The starting design was an 87-residue helical minibinder directed against Tai4, a type VI secretion system amidase immunity protein from Gammaproteobacteria. All structures and outcomes described here are computed predictions, not measurements.

Target sequence: MAHTNMTGRAWLLALCAVSSSSALAVDFAAAREQQFKQACMTDATVAAGQREALCRCVFEAFAYGGDTRFGITDVLALDARVWEAPDQRLPKSALGDNVRSIRQACVRESAR

Starting binder sequence: MSEREQLERFLKLYQKALENYQTFLKARRFRERGGERGSSAEARRLRRDWEELKDAFAGRYSDAQIEQLIEEAKQQIAQVRAQLAAL

A model of the two together, with the target as the first chain:
Amino acid sequence: MAHTNMTGRAWLLALCAVSSSSALAVDFAAAREQQFKQACMTDATVAAGQREALCRCVFEAFAYGGDTRFGITDVLALDARVWEAPDQRLPKSALGDNVRSIRQACVRESAR
Amino acid sequence: MSEREQLERFLKLYQKALENYQTFLKARRFRERGGERGSSAEARRLRRDWEELKDAFAGRYSDAQIEQLIEEAKQQIAQVRAQLAAL
């Protein structure tokens, strides 16, 4: 029933009846990161060995960065298939332009 | 990363999400009332908010779904704040 893995993550679950609130907070953040990576890792326009670093860079900028009005939940609302070819498929919009710009910076960072 | 730093990062994530969910819902409701034709500073701001956020939300979520996302974000923020206070 309860999953009590001690994994060294940000938050440890205590096994208690009805103490599922902490698990939901951790699961929510982890689910958003996993959802993003699954889509972002389909990017065929960058080398396979570069993709994980690129996707982490973009995720962190939108999840935890402060330089844009858009957050990771806005990015996740985009059609997941845009990530197969982001330069071509991101919408021509403030959100799409911002993702495109941040991704381009992250491509440069992940190529080093 | 310390537990406090990780919780502060989670707080930023949820606060940004909450802000944009609330902003979009307000902008959509304003537009539905015909307010997009107004010339006030508020009307211009809400039109800009609609234009910036519609590609993420307008075709994906009903008002009820956005209201649910708002409540979930508030719940996460409260939980993270409680955990921070306990450190």

The binder sat on the target mainly through its first two helices. Along helix 1, R9 paired with target E60, while F10, L13, Y14 and A17 covered a largely nonpolar surface formed by target F28, A29, Y64, I72 and T73. Binder K16 and N20 hydrogen-bonded to the backbone of the target's T68–G71 loop. From helix 2, D49 and E52 formed salt bridges with target R69, and L53, D55, F57 and R60 met target F70, S93, D74 and A77. Helix 3 touched target F28 through Q76. Each variant was made from, and compared with, the best design so far, termed the template.

Y14L+K16D, in helix 1, was predicted to impair binding severely. In the template, Y14 lay against target F28 and hydrogen-bonded to the backbone of target A25, and K16 bonded to the backbone of target T68. Neither new side chain can donate such a bond, which may explain the result. The variant could not be placed reliably on the target, and the two effects could not be separated.

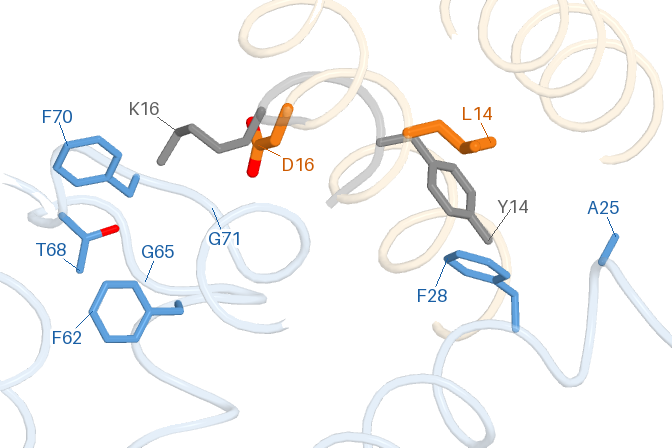
Y14L+K16D near target A25, F28, T68 and G71, with old side chains in gray, new ones in orange and target residues in blue. These views use one predicted model apiece and draw its polar contacts as dashes; the text follows the consensus of the predictions, so the two can differ.

With E52D, in helix 2, predicted affinity increased greatly. The shorter acid kept the salt bridge to target R69 and the packing against R69 and F70, but no longer reached target A94. Elsewhere, binder F10 gained contact with target A25, and binder Q83 with target S21. The local contacts did not explain so large a gain. This variant became the template.

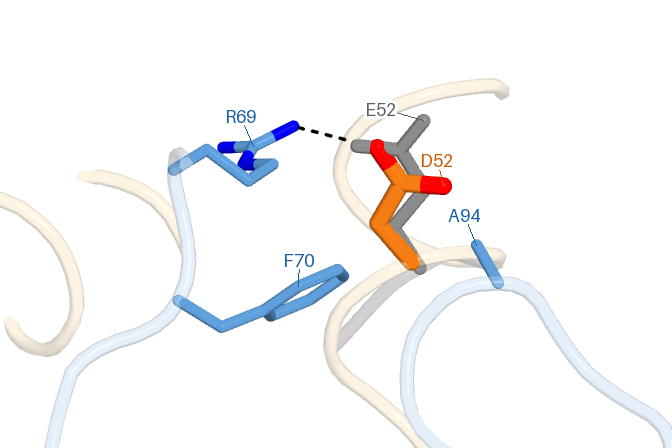
E52D beside target R69, F70 and A94.

T23R+D55G made the modelled interaction much weaker. T23 in helix 1 had only grazed target R69, whereas D55 in helix 2 had rested on target P91 and hydrogen-bonded to S93. No dependable binding geometry emerged. Arginine could repel target R69, and glycine both removes a bonding side chain and tends to loosen a helix, so either mutation may have contributed.

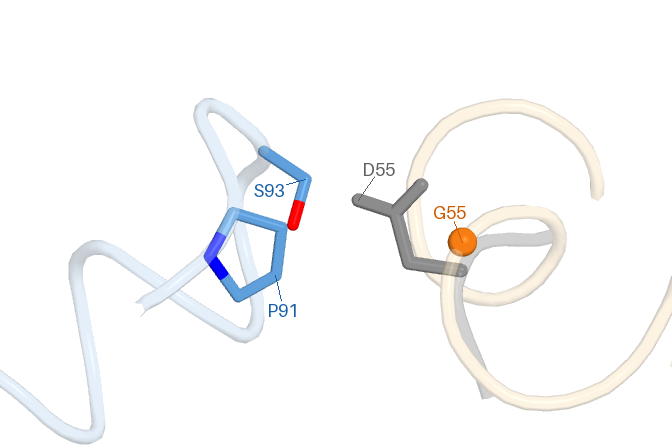
D55G beside target P91 and S93.

D49Y, in helix 2, was predicted to destabilize the complex strongly. The aspartate had formed a salt bridge with target R69, but the tyrosine found no lasting partner. Binder K16 and D52 also lost their packing against that arginine, and binder N20 lost its bond to the arginine's backbone. The charge at position 49 therefore appeared to help organize the surrounding contacts.

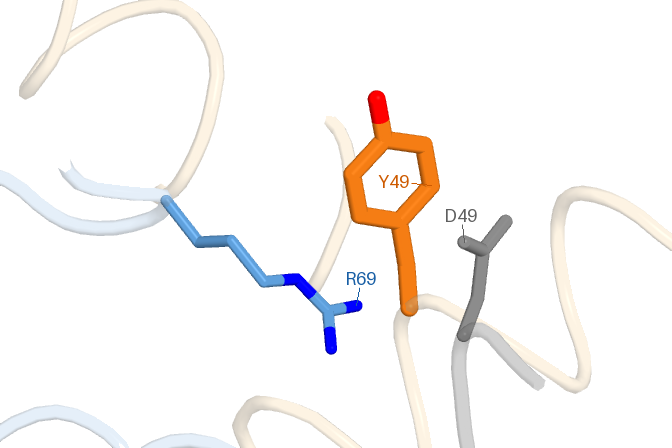
D49Y beside target R69.

After R9A, in helix 1, predicted binding was sharply reduced. Alanine still touched target Y64 but could not replace the salt bridge to target E60, and the distant contacts of binder Q83 with target S21 and S22 disappeared. Packing alone seemed a poor substitute for a long, positively charged side chain here.

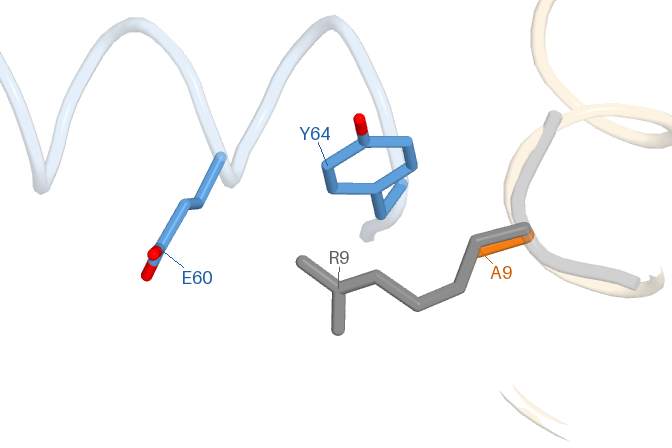
R9A beside target E60 and Y64.

The helix 1 combination F10Q+L13N+K16R greatly decreased predicted affinity. F10 had covered target A25, V26 and A29; L13 had packed against target Y64 and I72; and K16 had held the target loop at T68–F70. The variant's position on the target was uncertain. Placing polar amides over a nonpolar surface was a plausible cause, although no single mutation could be held responsible.

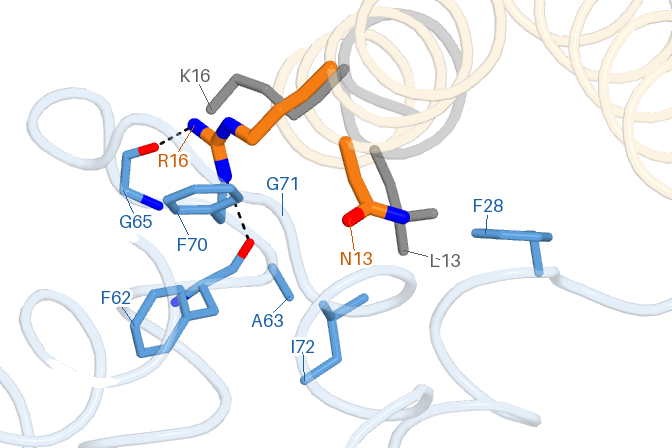
L13N+K16R near target F28, A63, F70, G71 and I72.

F10L was predicted to impair binding. Leucine preserved the hydrophobic character of this helix 1 site but reached only target A29, whereas the ring had also covered A25 and V26. Across the interface, binder F57 lost its packing against target D74 and A77. The smaller side chain probably gave up surface coverage without offering another interaction in return.

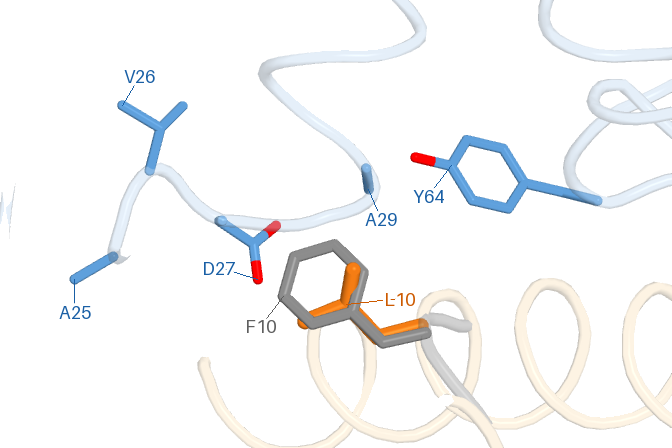
F10L near target A25, V26, D27 and A29.

Predicted binding was greatly reduced by D52N+F57Y, in helix 2. Neutral N52 stayed against target F70 but lost the salt bridge to target R69, and binder K16, N20 and D49 also lost contacts with that arginine. Y57 retained the ring's packing on target D74 and A77 and added a hydrogen bond to D74. Disruption around R69 seemed the likelier cause, though neither mutation was tested alone.

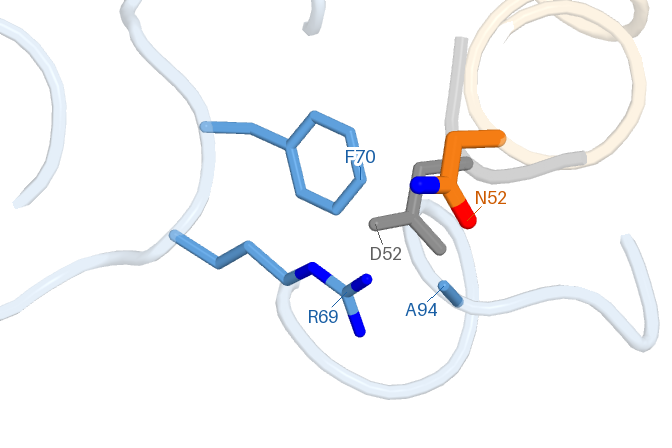
D52N beside target R69, F70 and A94.

L13A was predicted to destabilize the complex markedly. In the middle of the helix 1 contact face, leucine had lain against target Y64 and I72, whereas alanine touched only target F28. Binder F10 and Y14 also lost their contacts with target A25. A methyl group was probably too small to fill this hydrophobic site.

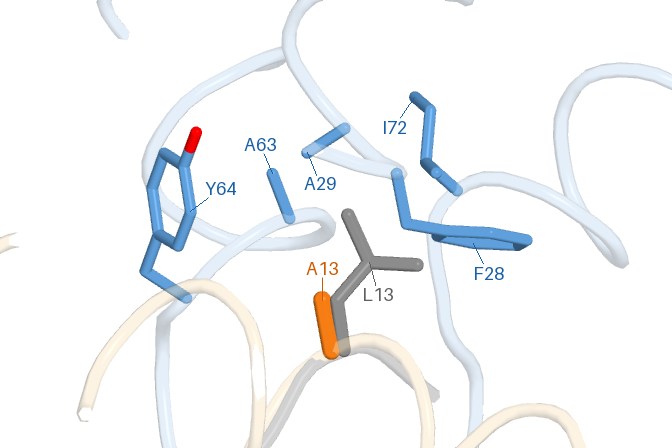
L13A near target F28, Y64 and I72.

With K16N, in helix 1, the modelled interaction got weaker. Lysine had hydrogen-bonded to the backbone of target T68 and lain along R69 and F70. Asparagine bonded instead to the backbone of target R69 and G71, without that packing. The new hydrogen bonds apparently did not make up for the reach and aliphatic stem of lysine.

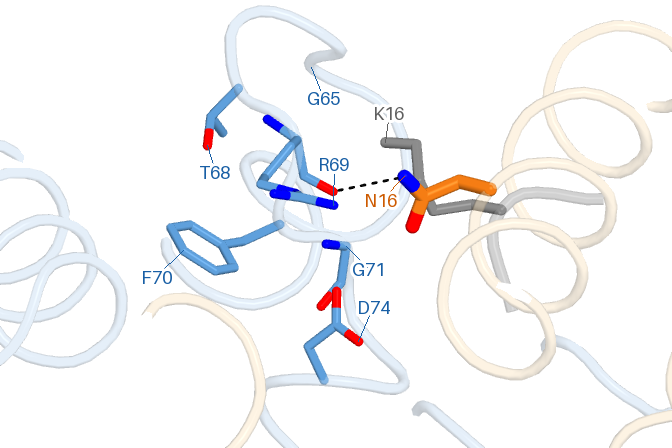
K16N beside target T68, R69, F70 and G71.

L53F+F57E+R60K, all in helix 2, was predicted to improve binding. F53 packed against target R69 as well as F70, and K60 kept the arginine's contacts with target A77. E57 gave up the ring's contact with A77 and hydrogen-bonded to target T73 and, through its own backbone, to target D74, but brought its charge close to that acid. The binder also shifted, breaking the bridge from its R9 to target E60. The broader packing at position 53 may have helped, but no mutation was isolated, and all three were carried into the new template.

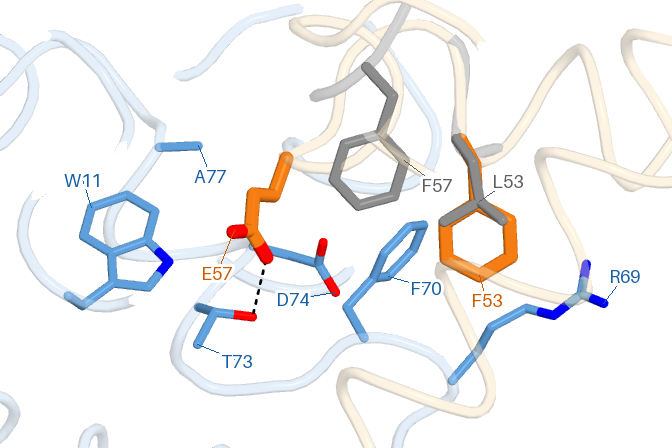
L53F+F57E near target R69, F70, T73 and D74, with the previous binder superimposed on the new pose.

F10K+E57Y made the modelled interaction stronger. In helix 1, K10 exchanged the ring's contacts with target A25 and F28 for a salt bridge to D27 and packing against A29. In helix 2, Y57 replaced the like-charge encounter with target D74 by hydrogen bonds to its side chain and backbone, and covered target A77. The binder moved again, restoring the bridge from its R9 to target E60. Better charge matching at either site could account for the gain, and both mutations entered the template.

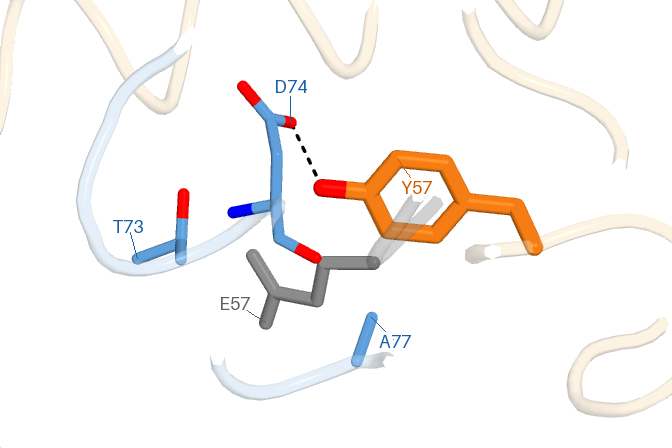
E57Y beside target T73, D74 and A77, with the previous binder superimposed on the new pose.

Q76M, in helix 3, left predicted binding essentially unchanged. Methionine rested against target F28 as glutamine had, so the added hydrophobicity apparently offered no advantage. The template kept Q76.

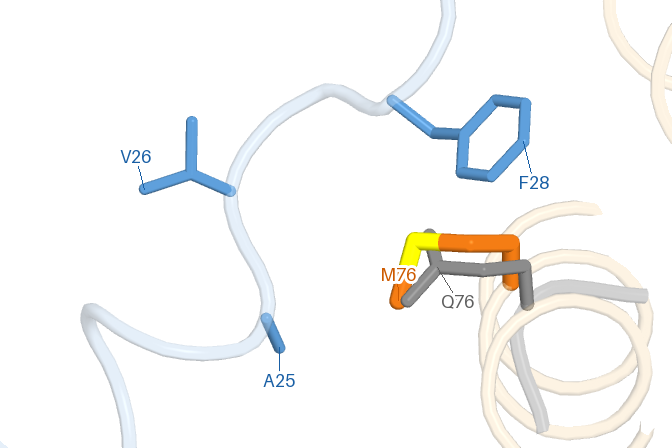
Q76M near target A25, V26 and F28.

With D55F+A56D+Q76M, predicted affinity decreased steeply. In helix 2, F55 touched target S93 but lost the hydrogen bond to it and the packing against P91. Binder A56 had only brushed target D74, A77, L78 and L95, and aspartate there put a negative charge next to D74. Because Q76M alone had been neutral, the lost bond, the repulsion or both were probably responsible.

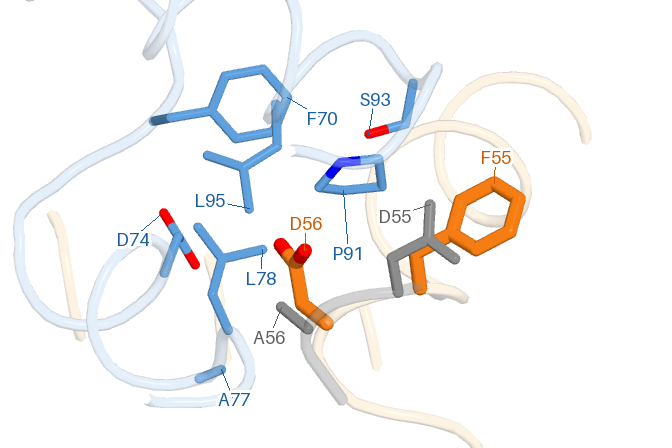
D55F+A56D near target D74, A77, P91, S93 and L95.

A17I, in helix 1, was predicted to impair binding severely. Isoleucine kept alanine's contact with target T73 and also reached F28. However, binder K10 and L13 lost their packing against target A29 and I72, respectively, and binder E72 lost its salt bridge to target R32. The branched side chain may have wedged apart surfaces that fitted closely around alanine.

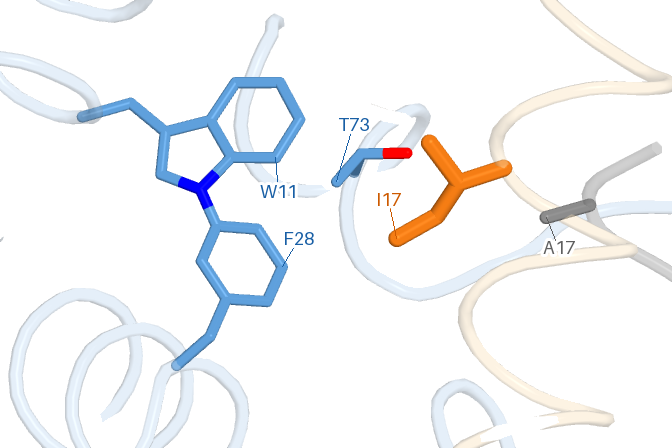
A17I beside target F28 and T73.

A17P+D55Y+A56E was predicted to destabilize the complex greatly. P17 still touched target T73, but proline tends to distort a helix, and nearby binder K10 and L13 lost contacts, including the salt bridge to target D27. In helix 2, Y55 merely skimmed target S93, where aspartate had hydrogen-bonded, and E56 pressed an acidic side chain against nonpolar target A77 and L95. Any of the three could have contributed.

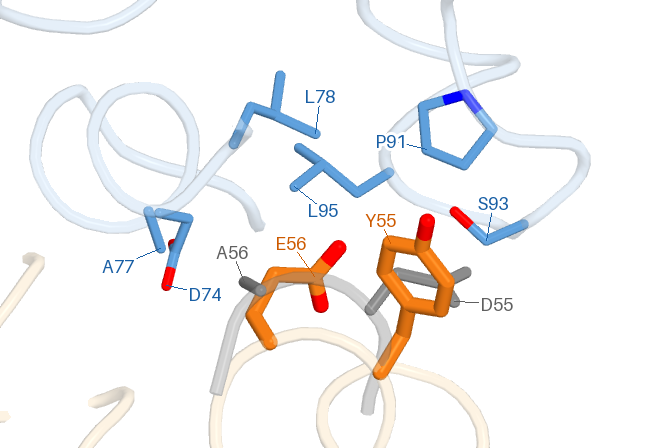
D55Y+A56E near target A77, P91, S93 and L95.

After the helix 2 reversion D52E, predicted binding was about the same. Glutamate kept the salt bridge to target R69 and the packing against F70, and regained contact with A94. The large earlier advantage of aspartate thus seemed to depend on the surrounding sequence or pose, since either acid now served. The template retained D52.

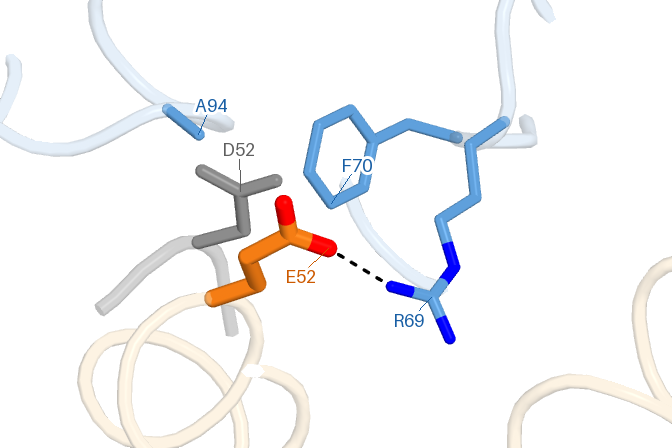
D52E beside target R69, F70 and A94.

K10F+F53L+E72Q decreased predicted affinity. In helix 1, F10 covered target V26 and A29 but gave up the salt bridge to D27. In helix 2, L53 reached only target F70, where phenylalanine had also met R69 and D74. In helix 3, Q72 lost the bridge to target R32 and found no stable replacement. The missing charge pairs and the narrower packing were all plausible causes and could not be told apart.

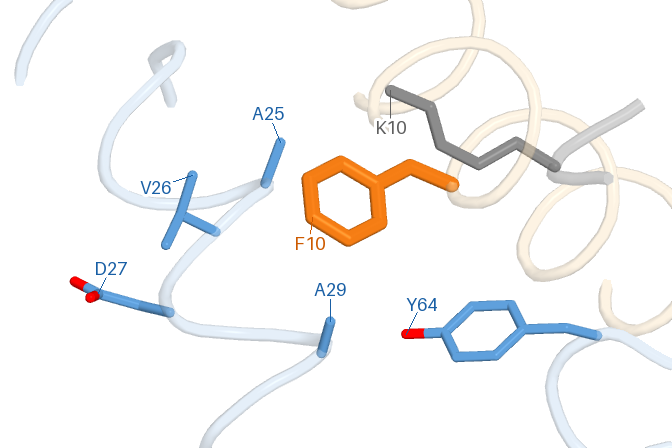
K10F near target V26, D27 and A29.

The best design overall was therefore the template produced by F10K+E57Y, which differed from the start by F10K+E52D+L53F+F57Y+R60K. Its predicted binding was greatly improved over that of the starting design, and its interface was modelled with confidence.

Final binder sequence: MSEREQLERKLKLYQKALENYQTFLKARRFRERGGERGSSAEARRLRRDWEDFKDAYAGKYSDAQIEQLIEEAKQQIAQVRAQLAAL

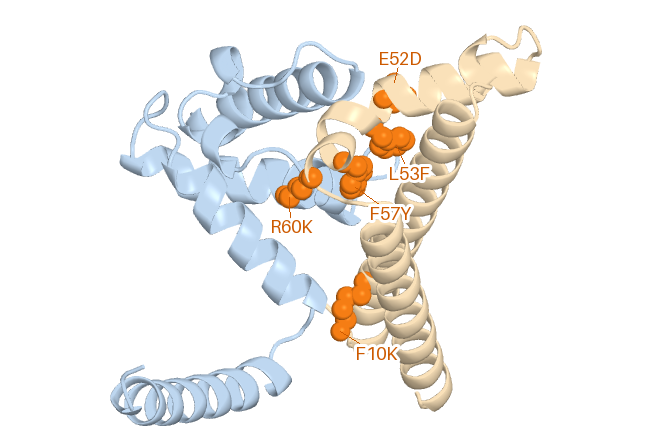
The whole final complex, with the target in pale blue, the binder in pale orange and the side chains that differ from the start as orange spheres.

Overall, the predictions favored a close-fitting nonpolar center surrounded by matched charges. On binder helix 1, this meant a leucine-sized hydrophobe at 13 against target Y64 and I72, a small residue at 17 over target T73, and arginine at 9 for target E60. Lysine was preferred at 16, where it reached the backbone of target T68. The best design also had tyrosine at 14 against target F28 and lysine at 10 paired with target D27, although neither was tested in isolation.

On helix 2, the predictions favored acids at 49 and 52 for target R69, with either length acceptable at 52 in the final context. Combined mutations further supported aromatic rings at 53 and 57 over target F70, D74 and A77, aspartate at 55 for target S93, and alanine at 56. On helix 3, E72 paired with target R32, and position 76 accepted glutamine or methionine. The predictions disfavored removing the acids around target R69, shortening the side chains at 9, 13 or 16, and adding bulk at 17, as well as combinations that sacrificed the hydrogen bond at 55 or placed an acid at 56.